Biochemist: Which surface of the target, a DUF4375 domain-containing protein from Bacillales, does this 70-residue minibinder cover?

The target: MKKTKYFISIMLIIFIGYFSYYITQYDIKDKKTDIQSNLMVWINRGSPGIIPEVIDVVQLGDTSSHIVLLQIQNGSFGYAHLIKGWNGKFKIDHSGHGTNIVHYQEIQTNNGMYGVLVGRNPDLKIDHIVADLFYEDFSFISNVNAEEKFVRYKKFSKEVKKTFPAELTYYNNNGTVIEVSDL

The starting binder: MKLVAHVKAKKGYILVKYELDSAEEWAAANKIITKKYKAQDPNAKIYFWYQRKPPKNGKERFYIKAKIKK

The predicted pose of the binder on its target:
């Protein structure tokens, strides 16, 4: 009986330690201001000067993964991948930013691989975007005709193995290809 | 900086990815990549993407990606 109680006590200590650690990792409240302030600290570690503004937070399907669309000063944009914990709070997984009009990113989630498009649609010139995977016979279409700044995504089937890179083609509402340099 | 990916797209543009030691290196890496690809094609258009990932083995991971288009 004493050996059984000792074993149960050790298991409880391990569980408490894990739970406490989990709470420290998933500590960002699901509010725009909390996400923005935490991303400002995250992005600027070791290289200050980036001022991110949260434009949108988009859940990837029903997964714990969320994509934050960021406006950066100087006309750049960015994104971050957040993971929502069981406590309803976020952990930052990674971020990126740059001067591309549209960026493609593969995102591994708790329920499959997603292809994600984040970007800008100046003056709503782009109607839709076709993303063609380089190494798979697979493509998807994203309609962006109503938004100047967007997040779009596609959950890949399990048969799609090589989800990076993707080739993007931009179309206007007449079906004519738009050159990125004209945007 | 260390080249970690080089891919030629179906439409003929080049995608490259470099690993860096710090975010402070992003500006210098931009200049090196620009000089390299403009020397090959002075009319090249180059679009940059800067990425930060969580630490692996205690070291933060920094990347610069470039899309080089004629």
């Amino acid at each position: 009986m004493k050996k059984t109680k000792y074993f149960i006590s050790i298991m409880l200590i391990i569980f408490i330690g894990y739970f406490s650690y989990y709470i420290t990792q998933y500590d960002i409240k699901d509010k725009k201001t909390d996400i923005q302030s935490n991303l400002m600290v995250w992005i600027n570690r070791g290289s200050p000067g980036i001022i991110p503004e949260v434009i949108d937070v988009v859940q990837l399907g029903d997964t714990s993964s969320h994509i934050v669309l960021l406006q950066i000063q100087n006309g750049s944009f960015g994104y971050a991948h957040l993971i929502k914990g069981w406590n309803g709070k976020f952990k930052i997984d990674h971020s990126g930013h740059g001067t591309n009009i549209v960026h493609y990113q593969e995102i591994q989630t708790n329920n499959g691989m997603y292809g994600v498009l984040v970007g800008r649609n100046p003056d709503l010139k782009i109607d839709h975007i076709v993303a063609d995977l380089f190494y798979e016979d697979f493509s998807f279409i994203s309609n962006v005709n109503a938004e100047e700044k967007f997040v779009r995504y596609k959950k890949f089937s399990k048969e799609v193995k090589k989800t990076f890179p993707a080739e993007l083609t931009y179309y206007n509402n007449n079906g004519t290809v738009i050159e990125v340099s004209d945007l | 900086m260390k080249l970690v990916a080089h891919v030629k797209a179906k439409k003929g543009y080049i995608l490259v990815k470099y690993e860096l030691d710090s975010a402070e290196e992003w500006a210098a890496a931009n200049k090196i990549i620009t000089k390299k690809y403009k020397a090959q094609d002075p009319n090249a258009k180059i679009y940059f993407w800067y990425q930060r990932k969580p630490p692996k083995n205690g070291k933060e991971r920094f990347y610069i990606k470039a899309k080089i288009k004629k």

Structural biologist: Mainly an exposed strand and its neighbouring loops. The binder's third strand pairs with the target's backbone from Ser95 to Thr99. Other binder segments reach target Arg45 on one side and target Phe134 and Glu167 on the other. All structures and binding outcomes here are computed, not measured.

Biochemist: Binder Gln51, on that third strand, hydrogen-bonds to target Tyr79 and Gln105. Does the Q51Y candidate hold on as well as before?

Structural biologist: Yes, just as well, by prediction. Tyrosine loses both bonds and only grazes target Ser95 and Gly96, so those bonds seem dispensable. The parent sequence, our best so far, stays, since only improvements carry forward.

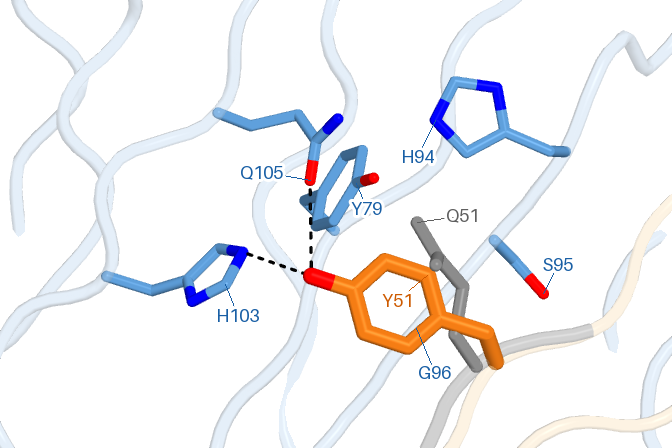
Q51Y near target Tyr79 and Gln105, with the old side chain gray, the new one orange and target residues blue. Dashes in these pictures mark polar contacts in a single prediction; a bond that most other predictions lack is treated as absent in the text.

Biochemist: Tyr13, on the binder's second strand, rests against target Glu167. Is Y13R a neutral replacement?

Structural biologist: Yes, it is predicted to be neutral. Arginine forms a salt bridge with Glu167, but binder Lys11 loses its contacts with target Glu167 and Thr169, perhaps cancelling the benefit.

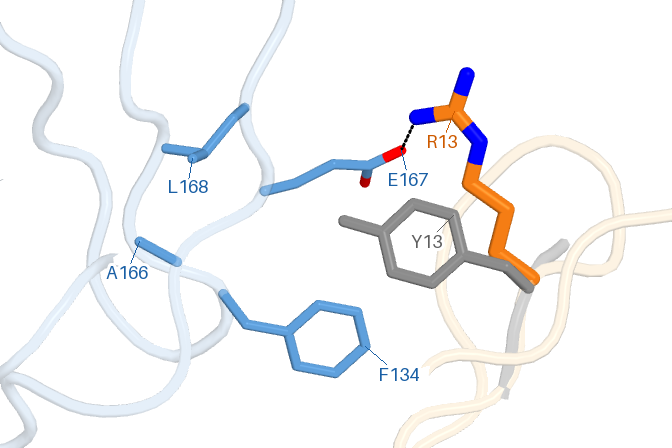
Y13R beside target Phe134 and Glu167.

Biochemist: Would Y13A, removing that ring from target Glu167, bind less well than the parent sequence?

Structural biologist: No, it is expected to bind about as well. Alanine makes no lasting target contact, which suggests the ring contributes little.

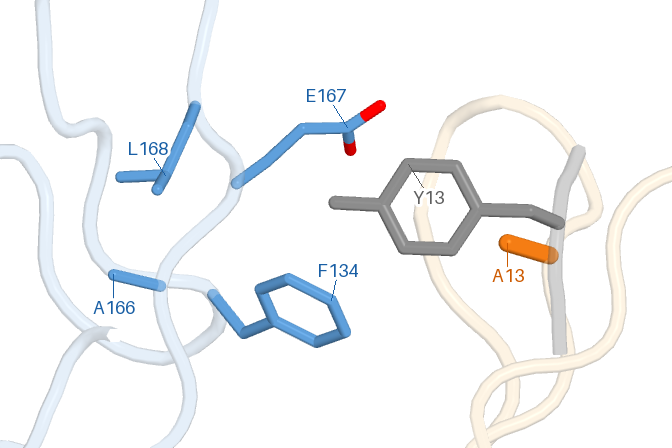
Y13A beside target Ala166 and Glu167.

Biochemist: Tell me whether Y13L, with leucine replacing the same ring, gains or loses affinity.

Structural biologist: Neither; computed affinity is about unchanged. Leucine finds no stable contact either, and binder Lys11 again lets go. Position 13 appears tolerant of quite different side chains.

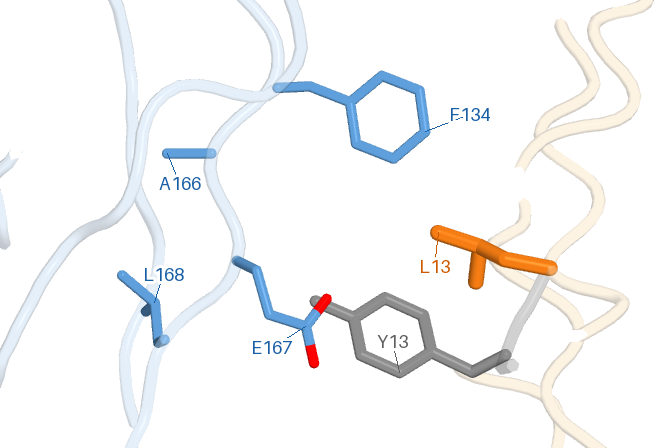
Y13L near target Glu167 and Leu168.

Biochemist: Tyr47, on the binder's third strand, brushes target Asn100 and Val180. Your call on Y47F: keep, cut, or indifferent?

Structural biologist: Indifferent; predicted binding is flat. Phenylalanine lightly touches target Thr99 and Asn100, so the hydroxyl seems unnecessary here.

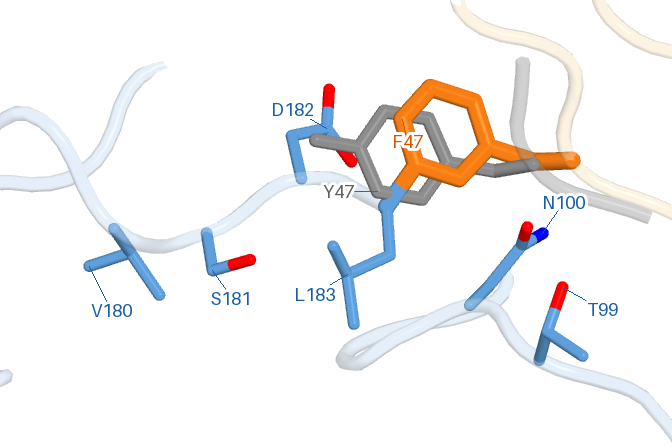
Y47F near target Thr99, Asn100 and Val180.

Biochemist: Lys65, on the binder's fourth strand, just reaches target Gln105. Is K65R a poorer binder than the parent sequence?

Structural biologist: No, it is modelled as equivalent. Arginine lies against target Phe164, as its flat charged group often does with rings, but binder Val7 leaves target Pro165, possibly an even trade.

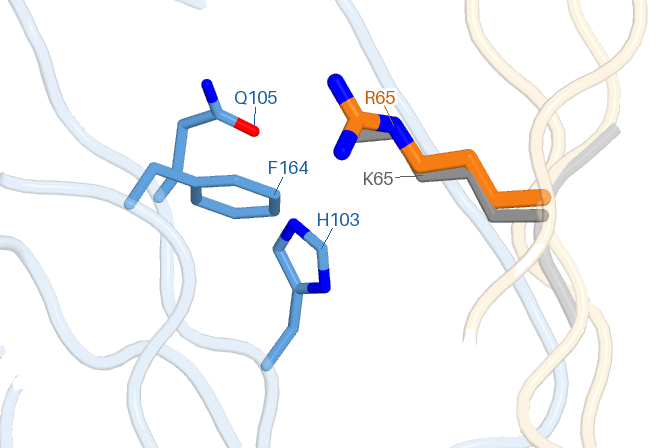
K65R near target Gln105 and Phe164.

Biochemist: Lys10, in the loop after the binder's first strand, leans on target Phe134. Does K10Y still hold on as well?

Structural biologist: Yes, just as well in the predictions. Tyrosine meets the same Phe134, apparently offering no more than lysine's hydrocarbon stem does.

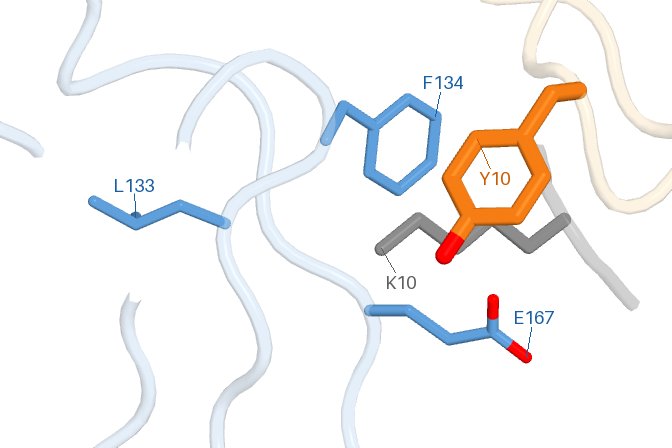
K10Y beside target Phe134.

Biochemist: Glu60, in a binder loop, forms a salt bridge with target Arg45. Is E60W neutral for binding?

Structural biologist: No, it is predicted to be detrimental. This candidate cannot be placed reliably on the target, so its contacts are unknown. Losing the charge pair is a plausible cause.

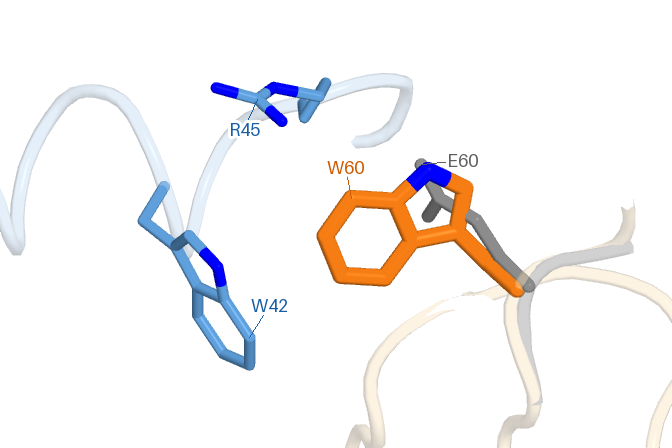
E60W with target Trp42 and Arg45.

Biochemist: Trp26, on the binder's helix, sits against target His97. Would W26Y bind less well than the parent sequence?

Structural biologist: No, about as well, as computed. The smaller ring has no persistent target contact, so this touch on His97 looks expendable.

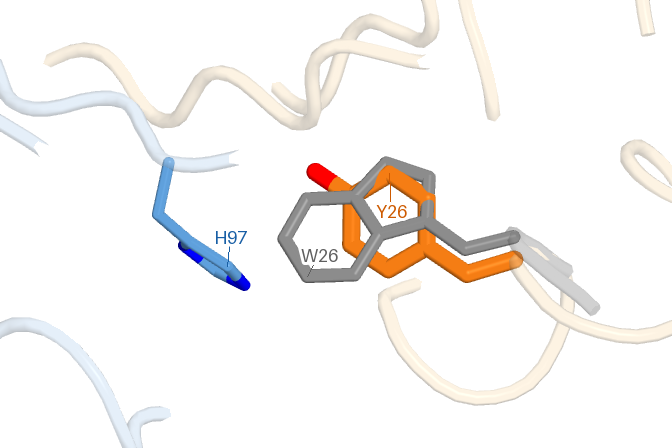
W26Y near target His97.

Biochemist: Lys8, on the binder's first strand, skims target Phe134. Does K8M gain or lose affinity?

Structural biologist: Neither; predicted affinity holds level. Methionine also just skims Phe134, probably too distant for its hydrophobicity to count.

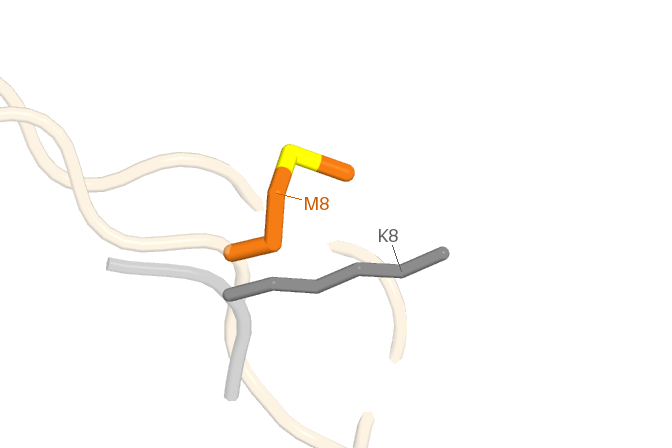
K8M, with no target residue close enough to draw.

Biochemist: Back to binder Tyr47 and its light contact with target Asn100 and Val180. Keep, cut, or indifferent on Y47S?

Structural biologist: Indifferent; modelled binding is flat. Serine hydrogen-bonds to target Asn100 and touches target Leu183. The contacts don't explain why that brings no gain.

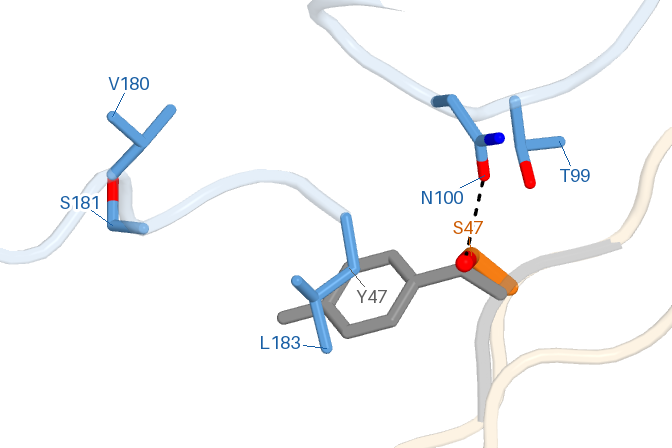
Y47S near target Asn100 and Leu183.

Biochemist: K10R lengthens the binder side chain lying on target Phe134. Is it a poorer binder?

Structural biologist: No, an equivalent one, by prediction. Arginine keeps that contact, hydrogen-bonds to Phe134's backbone, and engages target Glu167 through a salt bridge and its own backbone. These polar contacts may only repay the cost of displacing water.

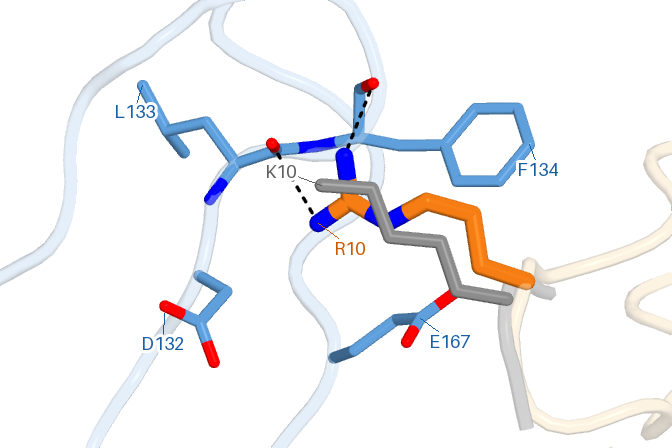
K10R with target Phe134 and Glu167.

Biochemist: Glu24, on the binder's helix, touches target Ser47. Does E24Y hold on as well as before?

Structural biologist: Yes, it is expected to hold just as well. Tyrosine covers target Gly46 as well as Ser47, but these small loop residues probably offer a ring little to bury.

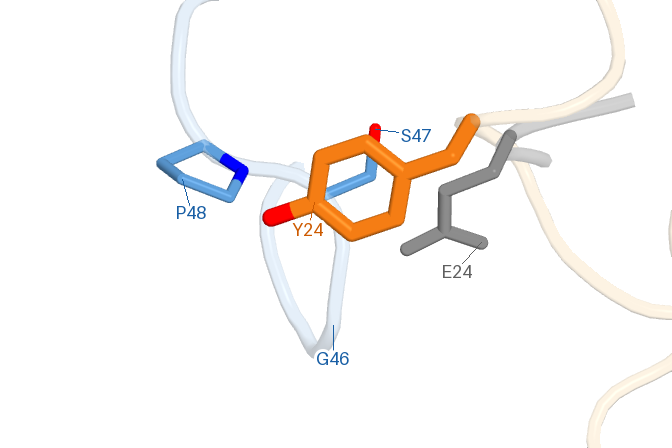
E24Y beside target Gly46 and Ser47.

Biochemist: Binder loop residue Lys11 lies against target Glu167 and hydrogen-bonds to target Thr169. Is K11Q neutral?

Structural biologist: No, the predicted benefit is large, and this becomes the parent sequence. Glutamine keeps both contacts, hydrogen-bonds to Glu167 through backbone and side chain, and bonds to the backbone of target Leu168. An amide both donates and accepts hydrogen bonds, which likely suits this target strand and outweighs some packing lost elsewhere.

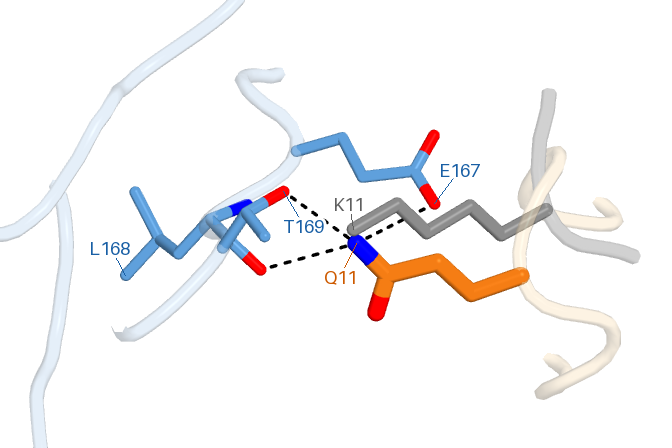
K11Q against target Glu167, Leu168 and Thr169.

Biochemist: Would Q11R, replacing that amide along target Glu167 to Thr169, bind less well than the new parent sequence?

Structural biologist: Yes, less well, as predicted. Arginine still contacts Glu167 and Thr169, but loses the side-chain hydrogen bonds to Glu167 and the Leu168 backbone. With lysine also trailing glutamine, bonding geometry seems to matter more than positive charge. Gln11 stays.

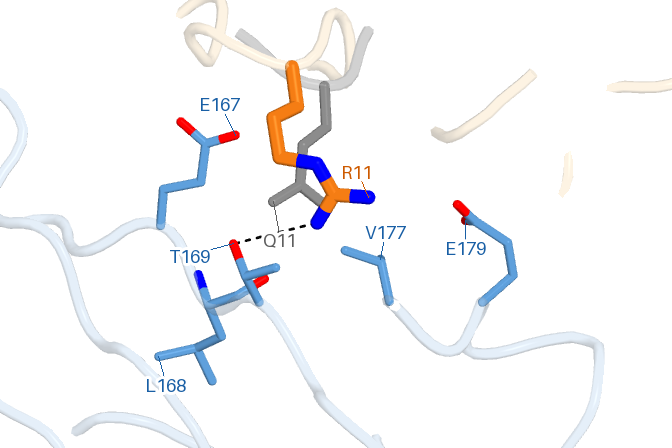
Q11R against target Glu167, Leu168 and Thr169.

Biochemist: E60K reverses the binder charge paired with target Arg45. Does it gain or lose affinity?

Structural biologist: It loses a great deal of predicted affinity. Lysine makes no enduring target contact and may be repelled by Arg45. Both replacements here remove the acid and fare worse, pointing to the salt bridge. Glu60 stays.

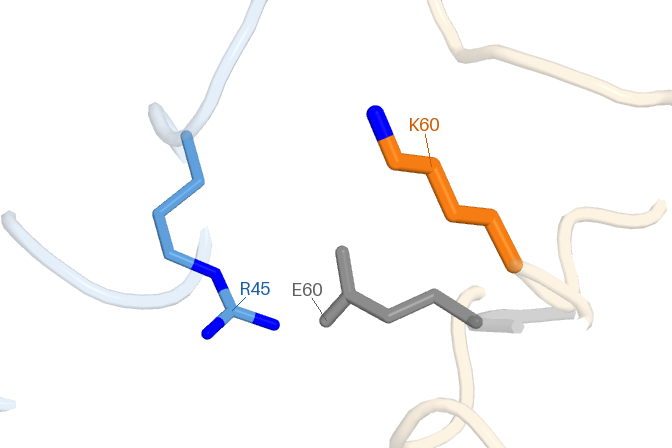
E60K near target Arg45.

Biochemist: Lys69, on the binder's fourth strand, forms a salt bridge with target Glu179. Give me a call on K69Y: keep, cut, or indifferent?

Structural biologist: Keep; computed binding improves greatly, and it joins K11Q in the parent sequence. Tyrosine gives up the bridge and settles against target Val180. Binder Tyr47 now also meets Val180, and binder Tyr50 meets target Gly98. Covering the hydrophobic valine probably pays more than the charge pair does.

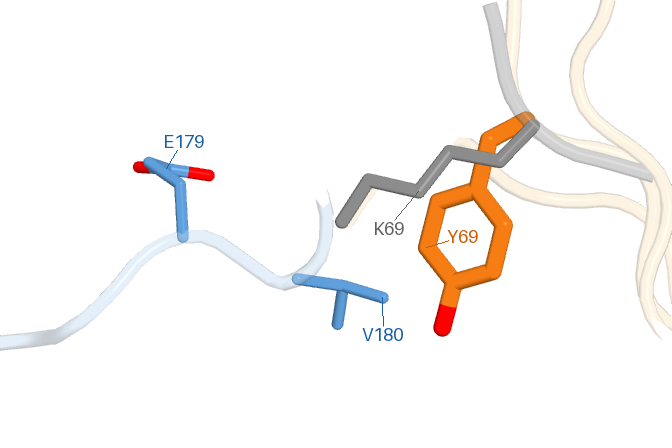
K69Y beside target Glu179 and Val180.

Biochemist: Pro54, in the loop after the binder's third strand, rests on target Asp93 and His94. Is P54A a poorer binder than the parent sequence?

Structural biologist: No, it is predicted to be a better one, and it carries forward. Alanine stays against Asp93 and forms a backbone-to-backbone hydrogen bond with it. Proline has no backbone NH, so alanine likely lets the strand pairing extend. Binder Tyr47 also gains contact with target Thr99 and Ile101.

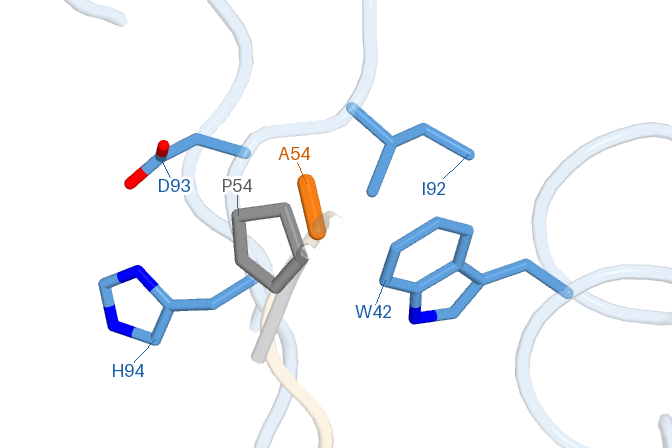
P54A beside target Asp93 and His94.

Biochemist: Which candidate comes out best overall?

Structural biologist: K11Q/P54A/K69Y, which has a confidently modelled interface and is predicted to bind far better than the start.

Its sequence: MKLVAHVKAKQGYILVKYELDSAEEWAAANKIITKKYKAQDPNAKIYFWYQRKAPKNGKERFYIKAKIYK

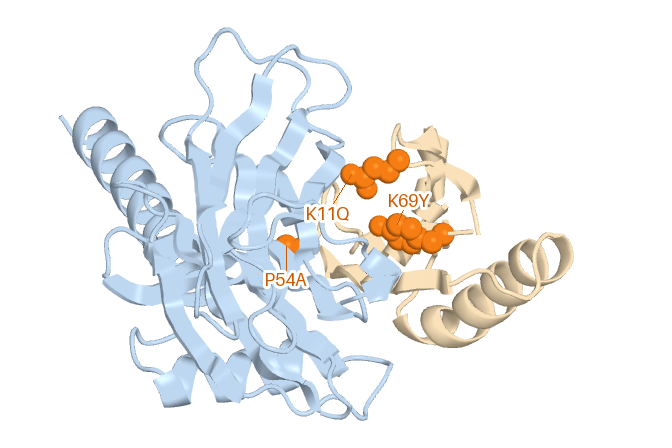
The whole final complex, target pale blue and binder pale orange, with the K11Q/P54A/K69Y side chains as orange spheres.

Biochemist: So what does this target want from a binder?

Structural biologist: The predictions favor a paired strand, with the backbones of binder Phe48, Tyr50, Arg52 and Ala54 bonded to target Thr99, His97, Ser95 and Asp93. Along it, binder Trp49 nestles among target Phe77, Tyr79 and His103, though no replacement tests its importance.

Around that strand, they favor glutamine at binder position 11 to hydrogen-bond along target Glu167 to Thr169, an acid at 60 facing target Arg45, and an aromatic side chain such as tyrosine at 69 over target Val180. Position 54 appears to want a free backbone NH, as alanine provides.

They argue against lysine or arginine at 11, proline at 54, lysine at 69, and removing or, especially, reversing the charge at 60. Binder positions 8, 10, 13, 24, 26, 47, 51 and 65 tolerate the replacements tried without improving, so an added contact alone is a poor reason to expect tighter binding.